Biochemist: The target is the integrase catalytic domain of the IS21 transposase from Pseudomonas aeruginosa.

Target sequence: FETQPRYQLQHDWGEVEVEVAGQRCKVNFAVNTLGFSRRFHVFAAPKQDAEHTYESLVRAFRYFGGCVKTVLVDNQKAAVLKNNNGKVVFNSGFLLLADHYNFLPRACRPRRARTKGKVERMVKYLKENFFVRYRRFDSFTHVNQQLEQWIADVADKRELRQFKETPEQRFALEQ

Starting minibinder sequence: NYTREEIERKFRAFKRKFNDFMNRVQAAEDSDDSDEKKELEKNAEEGLRDMLQEIKKLYKNEELRRRIYSHLKYFLSPKLYKYVVRELKKVLQ

Here is the predicted structure of the unmutated complex.
Amino acid sequence: FETQPRYQLQHDWGEVEVEVAGQRCKVNFAVNTLGFSRRFHVFAAPKQDAEHTYESLVRAFRYFGGCVKTVLVDNQKAAVLKNNNGKVVFNSGFLLLADHYNFLPRACRPRRARTKGKVERMVKYLKENFFVRYRRFDSFTHVNQQLEQWIADVADKRELRQFKETPEQRFALEQ
Amino acid sequence: NYTREEIERKFRAFKRKFNDFMNRVQAAEDSDDSDEKKELEKNAEEGLRDMLQEIKKLYKNEELRRRIYSHLKYFLSPKLYKYVVRELKKVLQ
């Protein structure tokens, strides 16, 4: 039985302390993961505010060569102002983004950690495989350049145990 | 007759109610407690009724009607689409 690939993107933030321009600072990194292929994009930023959250999505859509049908977000204020068990008030800026790219905004249910399990694993993966090795950067631009290169060279070519395929191979079916 | 700006504003208003409905449906589907699920299904029904009343207000405009049906068909599963369209027909009568 064959199921058509469906474009869902899961979004979350992680943080790590590294050296940028000679100073130890907190680097926030937005992880945007495609549900079918498990291909992902990462955007490093000095803050997790609305501006950087929306920029991360725009960059992810550019990286993937297109938008998605749904975007699943955690209950962060950049996206979600209130969530009473599915009665969601989204941030107006996030709704404008959804209108522009024609995606359905979805919010995780409160206290349902498994809803975003794929992106949580990717945050851990980045900490353990990229940020353990790359500790010093000249700028946030340099962080982002190194992340994009590493994703293309390493992360997209990792074998997914469940499928015995790489994200790059599976992404060919999501176009 | 609506201006271009009015059409876009009204279609956005529909999309807000559509998004609300869909998130309520998801919450009900994700619930594993029978009493909670019944309450969440009532919330989803309220969202559906609110969305259907919005569609009713817009239905006479041909462009809005076409865009609304296209939006429903694109985002809803076939089963939910058939159900929503059936309920819409009742409201329009």

Structural biologist: Every structure and binding change here is predicted by computation, not measured.

Biochemist: What do the binder substitutions N1H and N19R do?

Structural biologist: They cause a large predicted loss, so the starting design remains the parent. Binder position 1 has no stable contact either way. On helix 1, Arg19 keeps Asn19's packing against target Leu104 and Pro105 and adds Leu95, while binder Asn23 slips off target Phe90. These modest shifts don't explain the size of the loss.

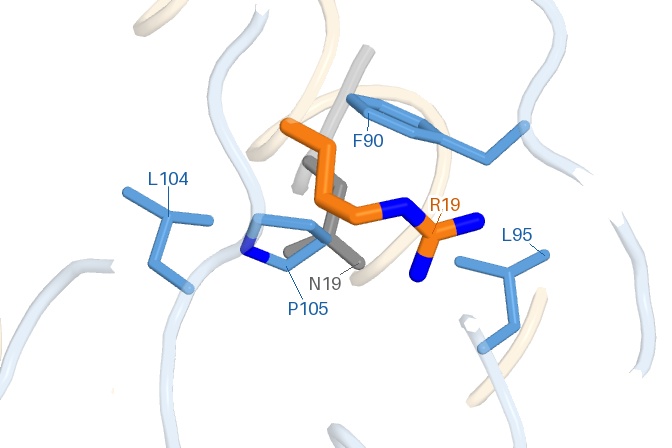
N19R is shown near target Phe90, Leu95, Leu104 and Pro105, with the old side chain gray, the new one orange and target residues blue. Each close-up shows one of several predicted models, with close polar atoms joined by dashes; the discussion ignores those that don't recur across predictions.

Biochemist: How about E36Y with Y74D?

Structural biologist: That also gives a large predicted loss. In the parent, Glu36 on helix 2 hydrogen-bonds to target Asn85 and forms a salt bridge with Arg109, while Tyr74 on helix 3 rests against target Lys69. Removing the charge or the ring could matter, but this candidate cannot be placed reliably, so its contacts are unknown.

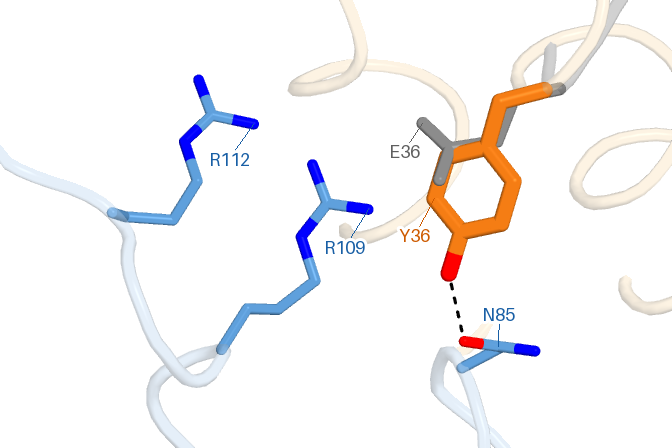
E36Y is shown with target Asn85, Arg109 and Arg112.

Biochemist: And M22V, N43D and F75T together?

Structural biologist: The predicted loss is large, and the binding geometry uncertain. The parent's Met22 and Phe75 both touch target Leu104, with the ring also covering Lys69, Asn102 and Phe103, and binder Asn43 meets target Lys87. Smaller side chains may leave the Leu104 patch poorly covered, though no substitution can be blamed individually.

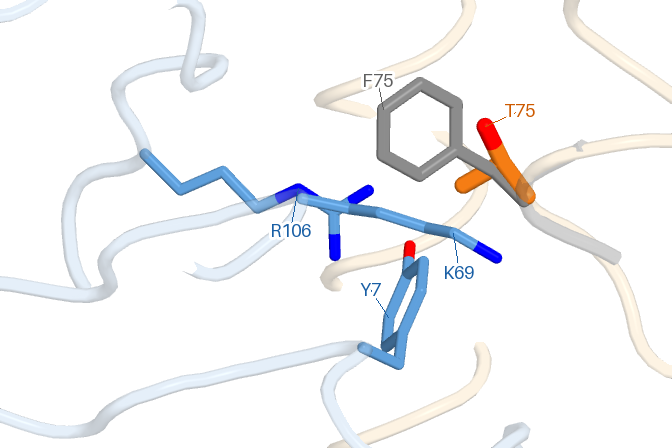
F75T is shown with the old binder laid onto the new pose, alongside target Tyr7, Lys69 and Arg106.

Biochemist: What happens with M22W, R24D and E36Y?

Structural biologist: Another large predicted loss, without a dependable arrangement to inspect. The candidate enlarges the side chain beside target Leu104, reverses the charge beside Lys87 and removes Arg109's acidic partner. E36Y has now featured in two losses, but never alone.

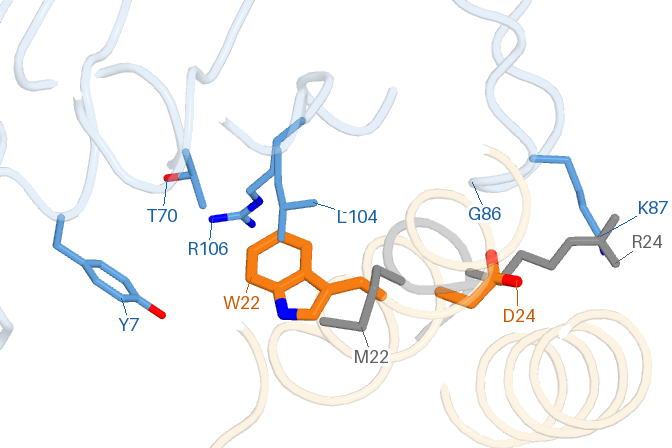
M22W and R24D appear with target Thr70, Gly86, Lys87, Leu104 and Arg106.

Biochemist: What about N19Y with F75H?

Structural biologist: This pair brings a predicted gain and becomes the parent. Binder Tyr19 retains the contacts with target Leu104 and Pro105, reaches Leu95 and hydrogen-bonds to Asp99. A ring tipped with a hydroxyl plausibly suits this nonpolar patch with an acidic edge. Binder His75 gives up target Lys69, stays against Phe103 and Leu104, and hydrogen-bonds to Asn102. Either substitution could be responsible.

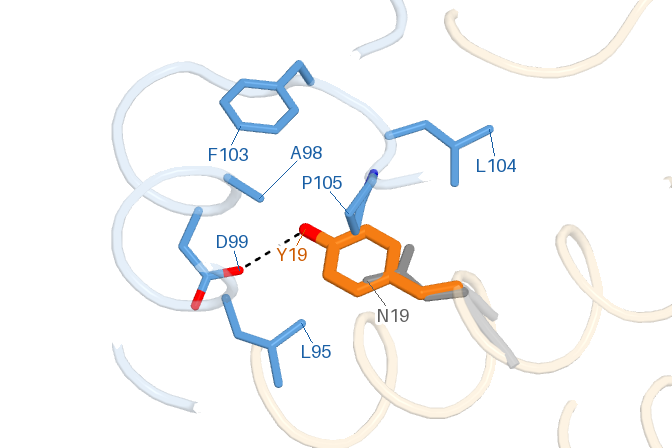
N19Y is shown among target Leu95, Asp99, Leu104 and Pro105.

Biochemist: Where do K15V and D32E lead?

Structural biologist: Predicted binding hardly moves, and the parent stays. Valine at binder position 15 loses lysine's salt bridge to target Asp99, suggesting that this bridge is dispensable. Loop position 32 makes no lasting contact here with either acid.

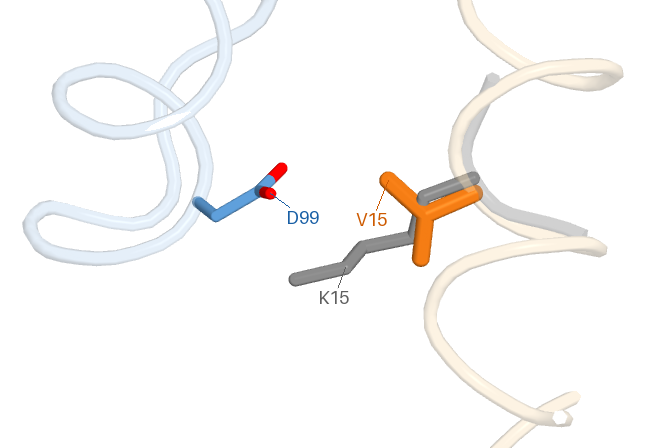
K15V is shown beside target Asp99.

Biochemist: How does a candidate with Y19R, Q26W and S31A compare?

Structural biologist: It shows a slight predicted gain, and all three carry forward. On helix 1, Trp26 trades glutamine's hydrogen bond to target Arg106 for broader packing across Thr70, Leu104 and Arg106. Binder Arg19 adds target Phe90, but both it and binder Arg16 lose their polar links to Asp99. Ala31, in a binder loop, only grazes the target. The tryptophan's broad surface may offset the lost bonds, and Arg19 is evidently tolerable in this setting.

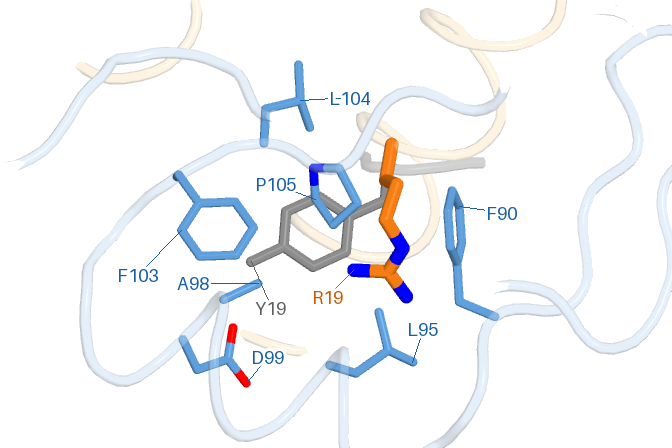
Y19R is shown among target Phe90, Leu95, Asp99, Leu104 and Pro105.

Biochemist: And R19Y combined with N43D?

Structural biologist: A predicted gain makes this the new parent. Binder Tyr19 regains its hydrogen bond to target Asp99, and binder Arg16 again engages Leu95 and Asp99. On helix 2, Asp43 adds a salt bridge to target Lys87, where asparagine only packed. Both substitutions look chemically suitable, but their contributions can't be separated.

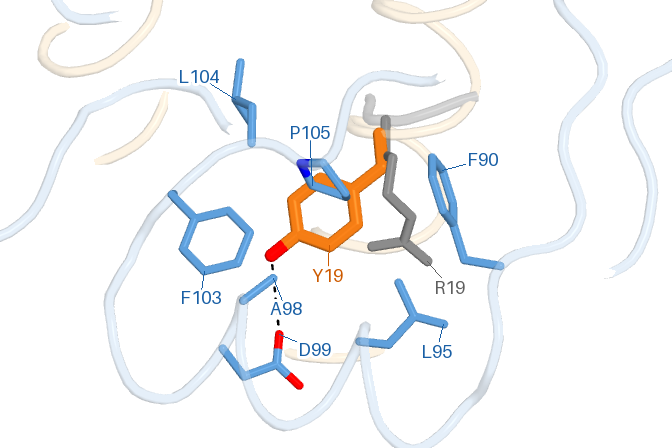
R19Y appears with target Phe90, Leu95, Asp99, Leu104 and Pro105.

Biochemist: What comes of D30E and H75F?

Structural biologist: There is no clear predicted change, so neither is kept. Binder Glu30 preserves aspartate's salt bridge to target Arg106. Binder Phe75 covers the same residues as histidine without the hydrogen bond to target Asn102, which suggests that bond is optional.

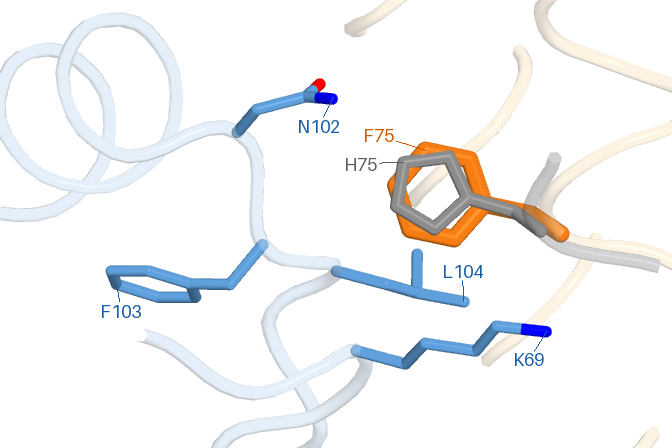
H75F is shown against target Lys69, Asn102, Phe103 and Leu104.

Biochemist: How do W26D and E29H fare?

Structural biologist: They produce a predicted loss and are dropped. Binder Asp26 forms a salt bridge with target Arg106 but abandons tryptophan's packing, and binder Asp30 switches its bridge from Arg106 to Arg109. Binder His29 loses glutamate's hydrogen bonds to target Thr3. The new charge pairs apparently can't replace what is removed.

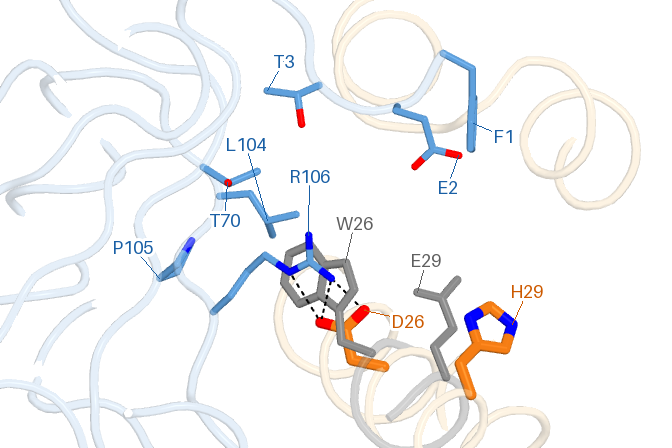
W26D and E29H appear with target Thr3, Thr70, Leu104 and Arg106.

Biochemist: What about R16E with N23Y?

Structural biologist: The result is a large predicted loss. Binder Glu16 loses arginine's contacts with target Leu95 and Asp99, and its negative charge may repel that aspartate. The parent's Asn23 hydrogen-bonds to the target backbone at Pro105 and Ala107, whereas the bulkier tyrosine keeps only the Ala107 bond. The binder also shifts, taking its Tyr19 away from target Leu95, Asp99 and Leu104. Either substitution might drive that.

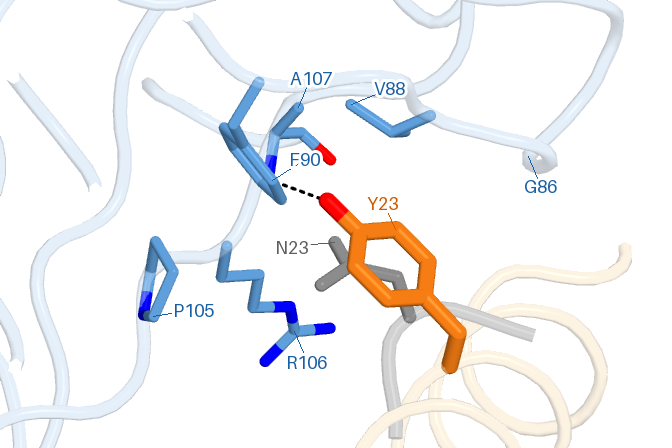
N23Y is shown with target Val88, Phe90, Pro105 and Ala107.

Biochemist: And W26F with H75F?

Structural biologist: This candidate is predicted to be about level with the parent, which stays. Binder Phe26 still lies against target Leu104 and Arg106, exchanging Thr70 for Thr3, and binder Phe75 again covers histidine's patch. Phenylalanine seems an adequate ring at both sites.

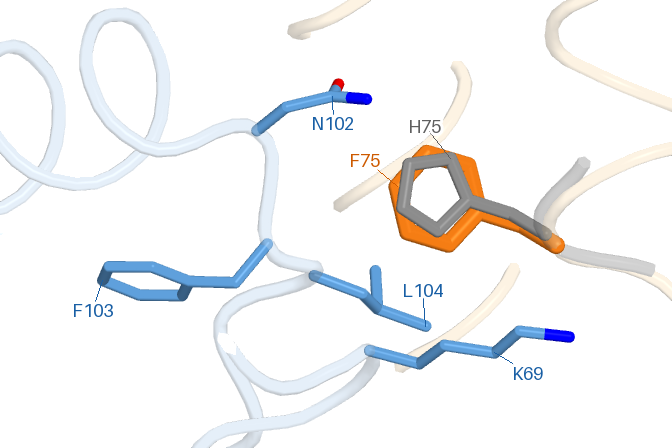
H75F appears beside target Lys69, Asn102, Phe103 and Leu104.

Biochemist: What do E29H and S77L do?

Structural biologist: Neither gain nor loss is predicted, and the parent is retained. Binder His29 again lets go of target Thr3, while loop position 77 only brushes the target as serine or leucine. That points toward W26D as the likelier cause of the earlier loss with E29H.

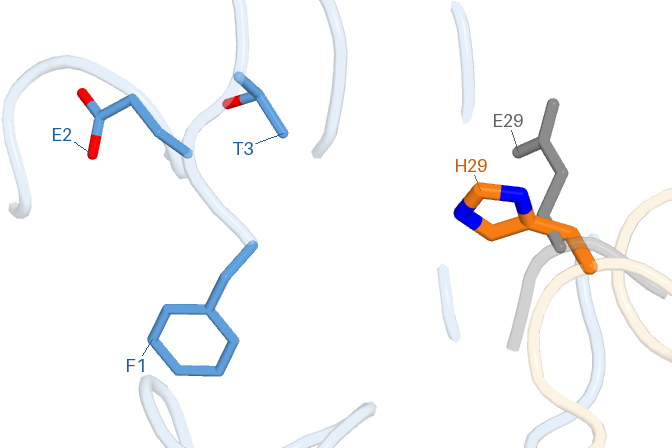
E29H is shown near target Phe1, Glu2 and Thr3.

Biochemist: How about R24F and H75Y?

Structural biologist: Predicted binding is much the same, so neither carries forward. Binder Phe24 removes a positive charge near target Lys87 and lies against Gly86 and Lys87. Binder Tyr75 keeps target Lys69 and Leu104 and bonds to Asn102's backbone. Meanwhile, the binder's Tyr19 hydrogen bond and Asp43 salt bridge disappear, so benefits and costs may cancel.

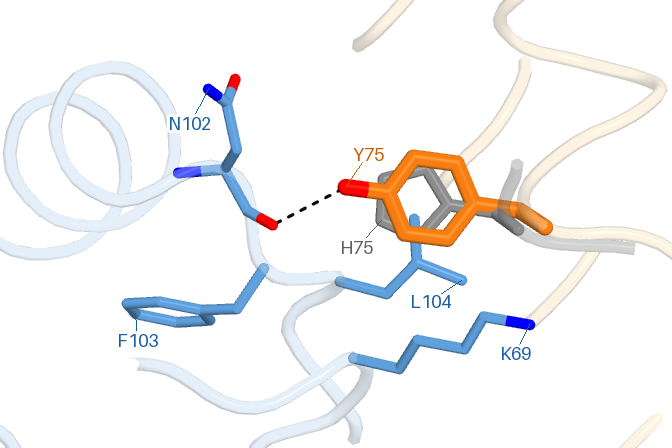
H75Y is shown against target Lys69, Asn102, Phe103 and Leu104.

Biochemist: What if H75Y comes with E29V?

Structural biologist: The prediction is again essentially unchanged, as is the choice of parent. Binder Tyr75 sits as it did before, and Val29 loses glutamate's bonds to target Thr3, further evidence that those contribute little.

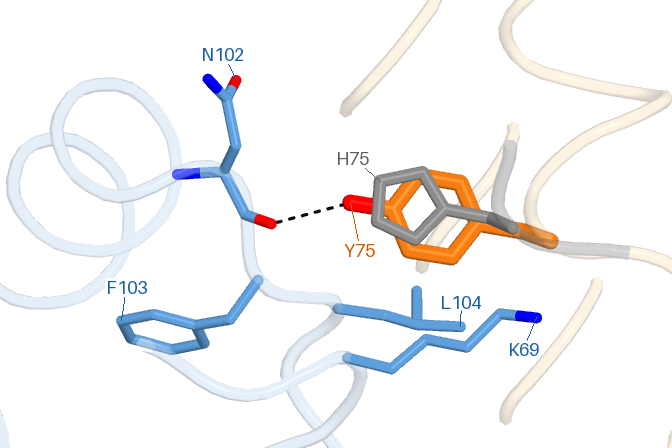
H75Y appears with target Lys69, Asn102, Phe103 and Leu104.

Biochemist: And F18M with K82E?

Structural biologist: They make no appreciable predicted difference and aren't adopted. Binder Met18 takes over phenylalanine's nonpolar contact with target Leu104. Position 82, on helix 4, has no persistent target contact with either charge.

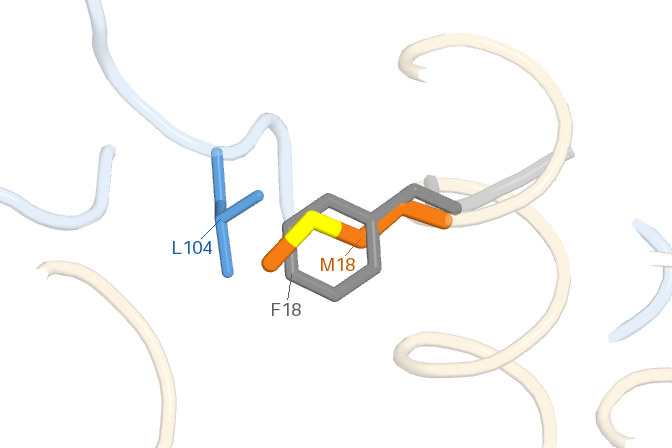
F18M is shown beside target Leu104.

Biochemist: What follows from D20E, N23V and W26Y?

Structural biologist: A predicted loss leaves the parent in place. Binder Val23 still touches target Val88 and Phe90, but lacks the amide that bonded to the backbone of Pro105 and Ala107. Binder Tyr26 keeps target Arg106 and picks up Thr3 while leaving Thr70 and Leu104. Binder position 20 is peripheral either way. I suspect the missing backbone bonds, although the altered ring could contribute.

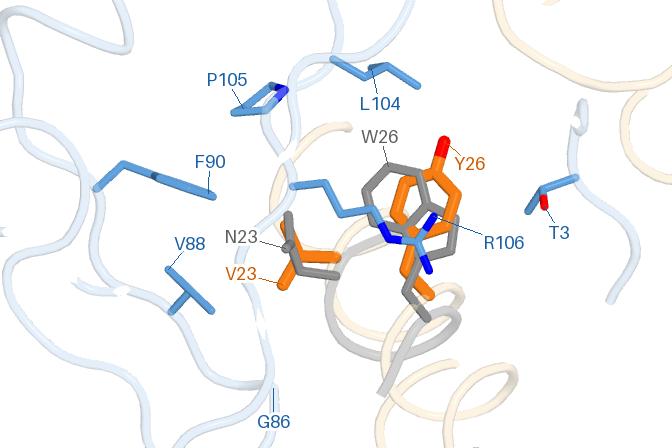
N23V and W26Y appear with target Val88, Phe90, Leu104, Pro105, Arg106 and Ala107.

Biochemist: How do K15V and H71Y compare with the parent?

Structural biologist: Predicted binding holds about steady, and the parent stands. Binder Val15 once more gives up the salt bridge to target Asp99 without evident cost. On helix 3, Tyr71 merely skims target Asn102 and Leu104, adding little to histidine's faint contact.

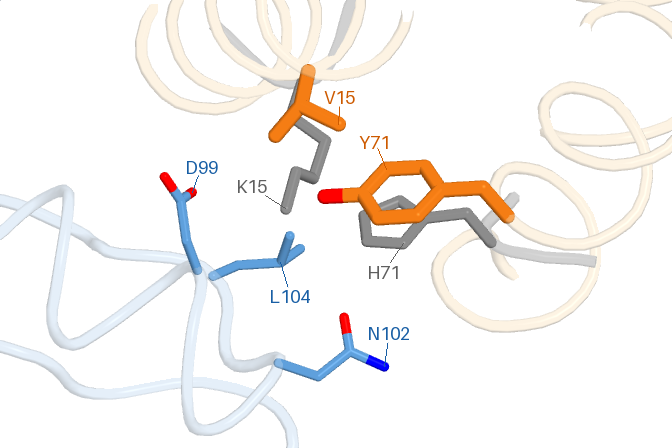
K15V and H71Y are shown with target Asp99, Asn102 and Leu104.

Biochemist: Which design is best overall?

Structural biologist: The current parent, carrying N19Y, Q26W, S31A, N43D and F75H. It has a confidently modelled interface and a large predicted gain over the start.

Its sequence is: NYTREEIERKFRAFKRKFYDFMNRVWAAEDADDSDEKKELEKDAEEGLRDMLQEIKKLYKNEELRRRIYSHLKYHLSPKLYKYVVRELKKVLQ

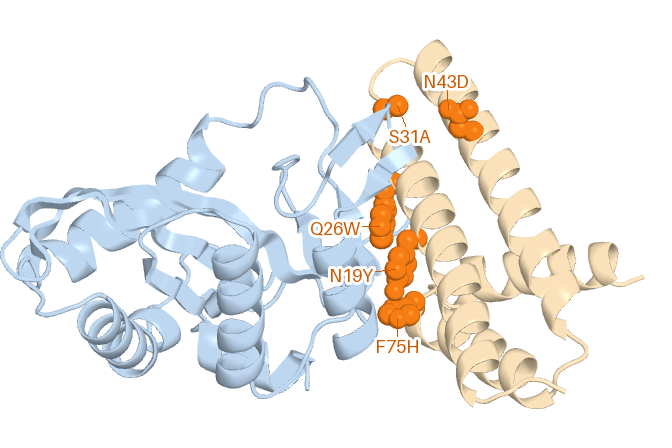
The whole final complex shows the target in pale blue and the binder in pale orange, with side chains that differ from the start as orange spheres.

Biochemist: So what does this target want from a binder?

Structural biologist: The predictions favor a first helix that covers the surface around target Leu95 and Leu104 and satisfies the neighboring polar groups, though individual preferences are inferred from combined substitutions. That means tyrosine at binder position 19, reaching target Asp99, and tryptophan or phenylalanine at 26, lying across target Leu104 and Arg106. They also favor keeping binder Asn23 for its bonds to the target backbone, and binder Arg16 opposite target Asp99.

Support comes from a ring at binder position 75, where histidine, phenylalanine and tyrosine perform similarly, and possibly from binder Asp43 facing target Lys87. Binder positions 15, 18 and 29 tolerate the replacements tried. The predictions disfavor combinations that replace the binder's Asn23, put an acid at 16, 26 or 74, shrink 75 to threonine, change Met22 to valine or tryptophan, or exchange Glu36 for tyrosine.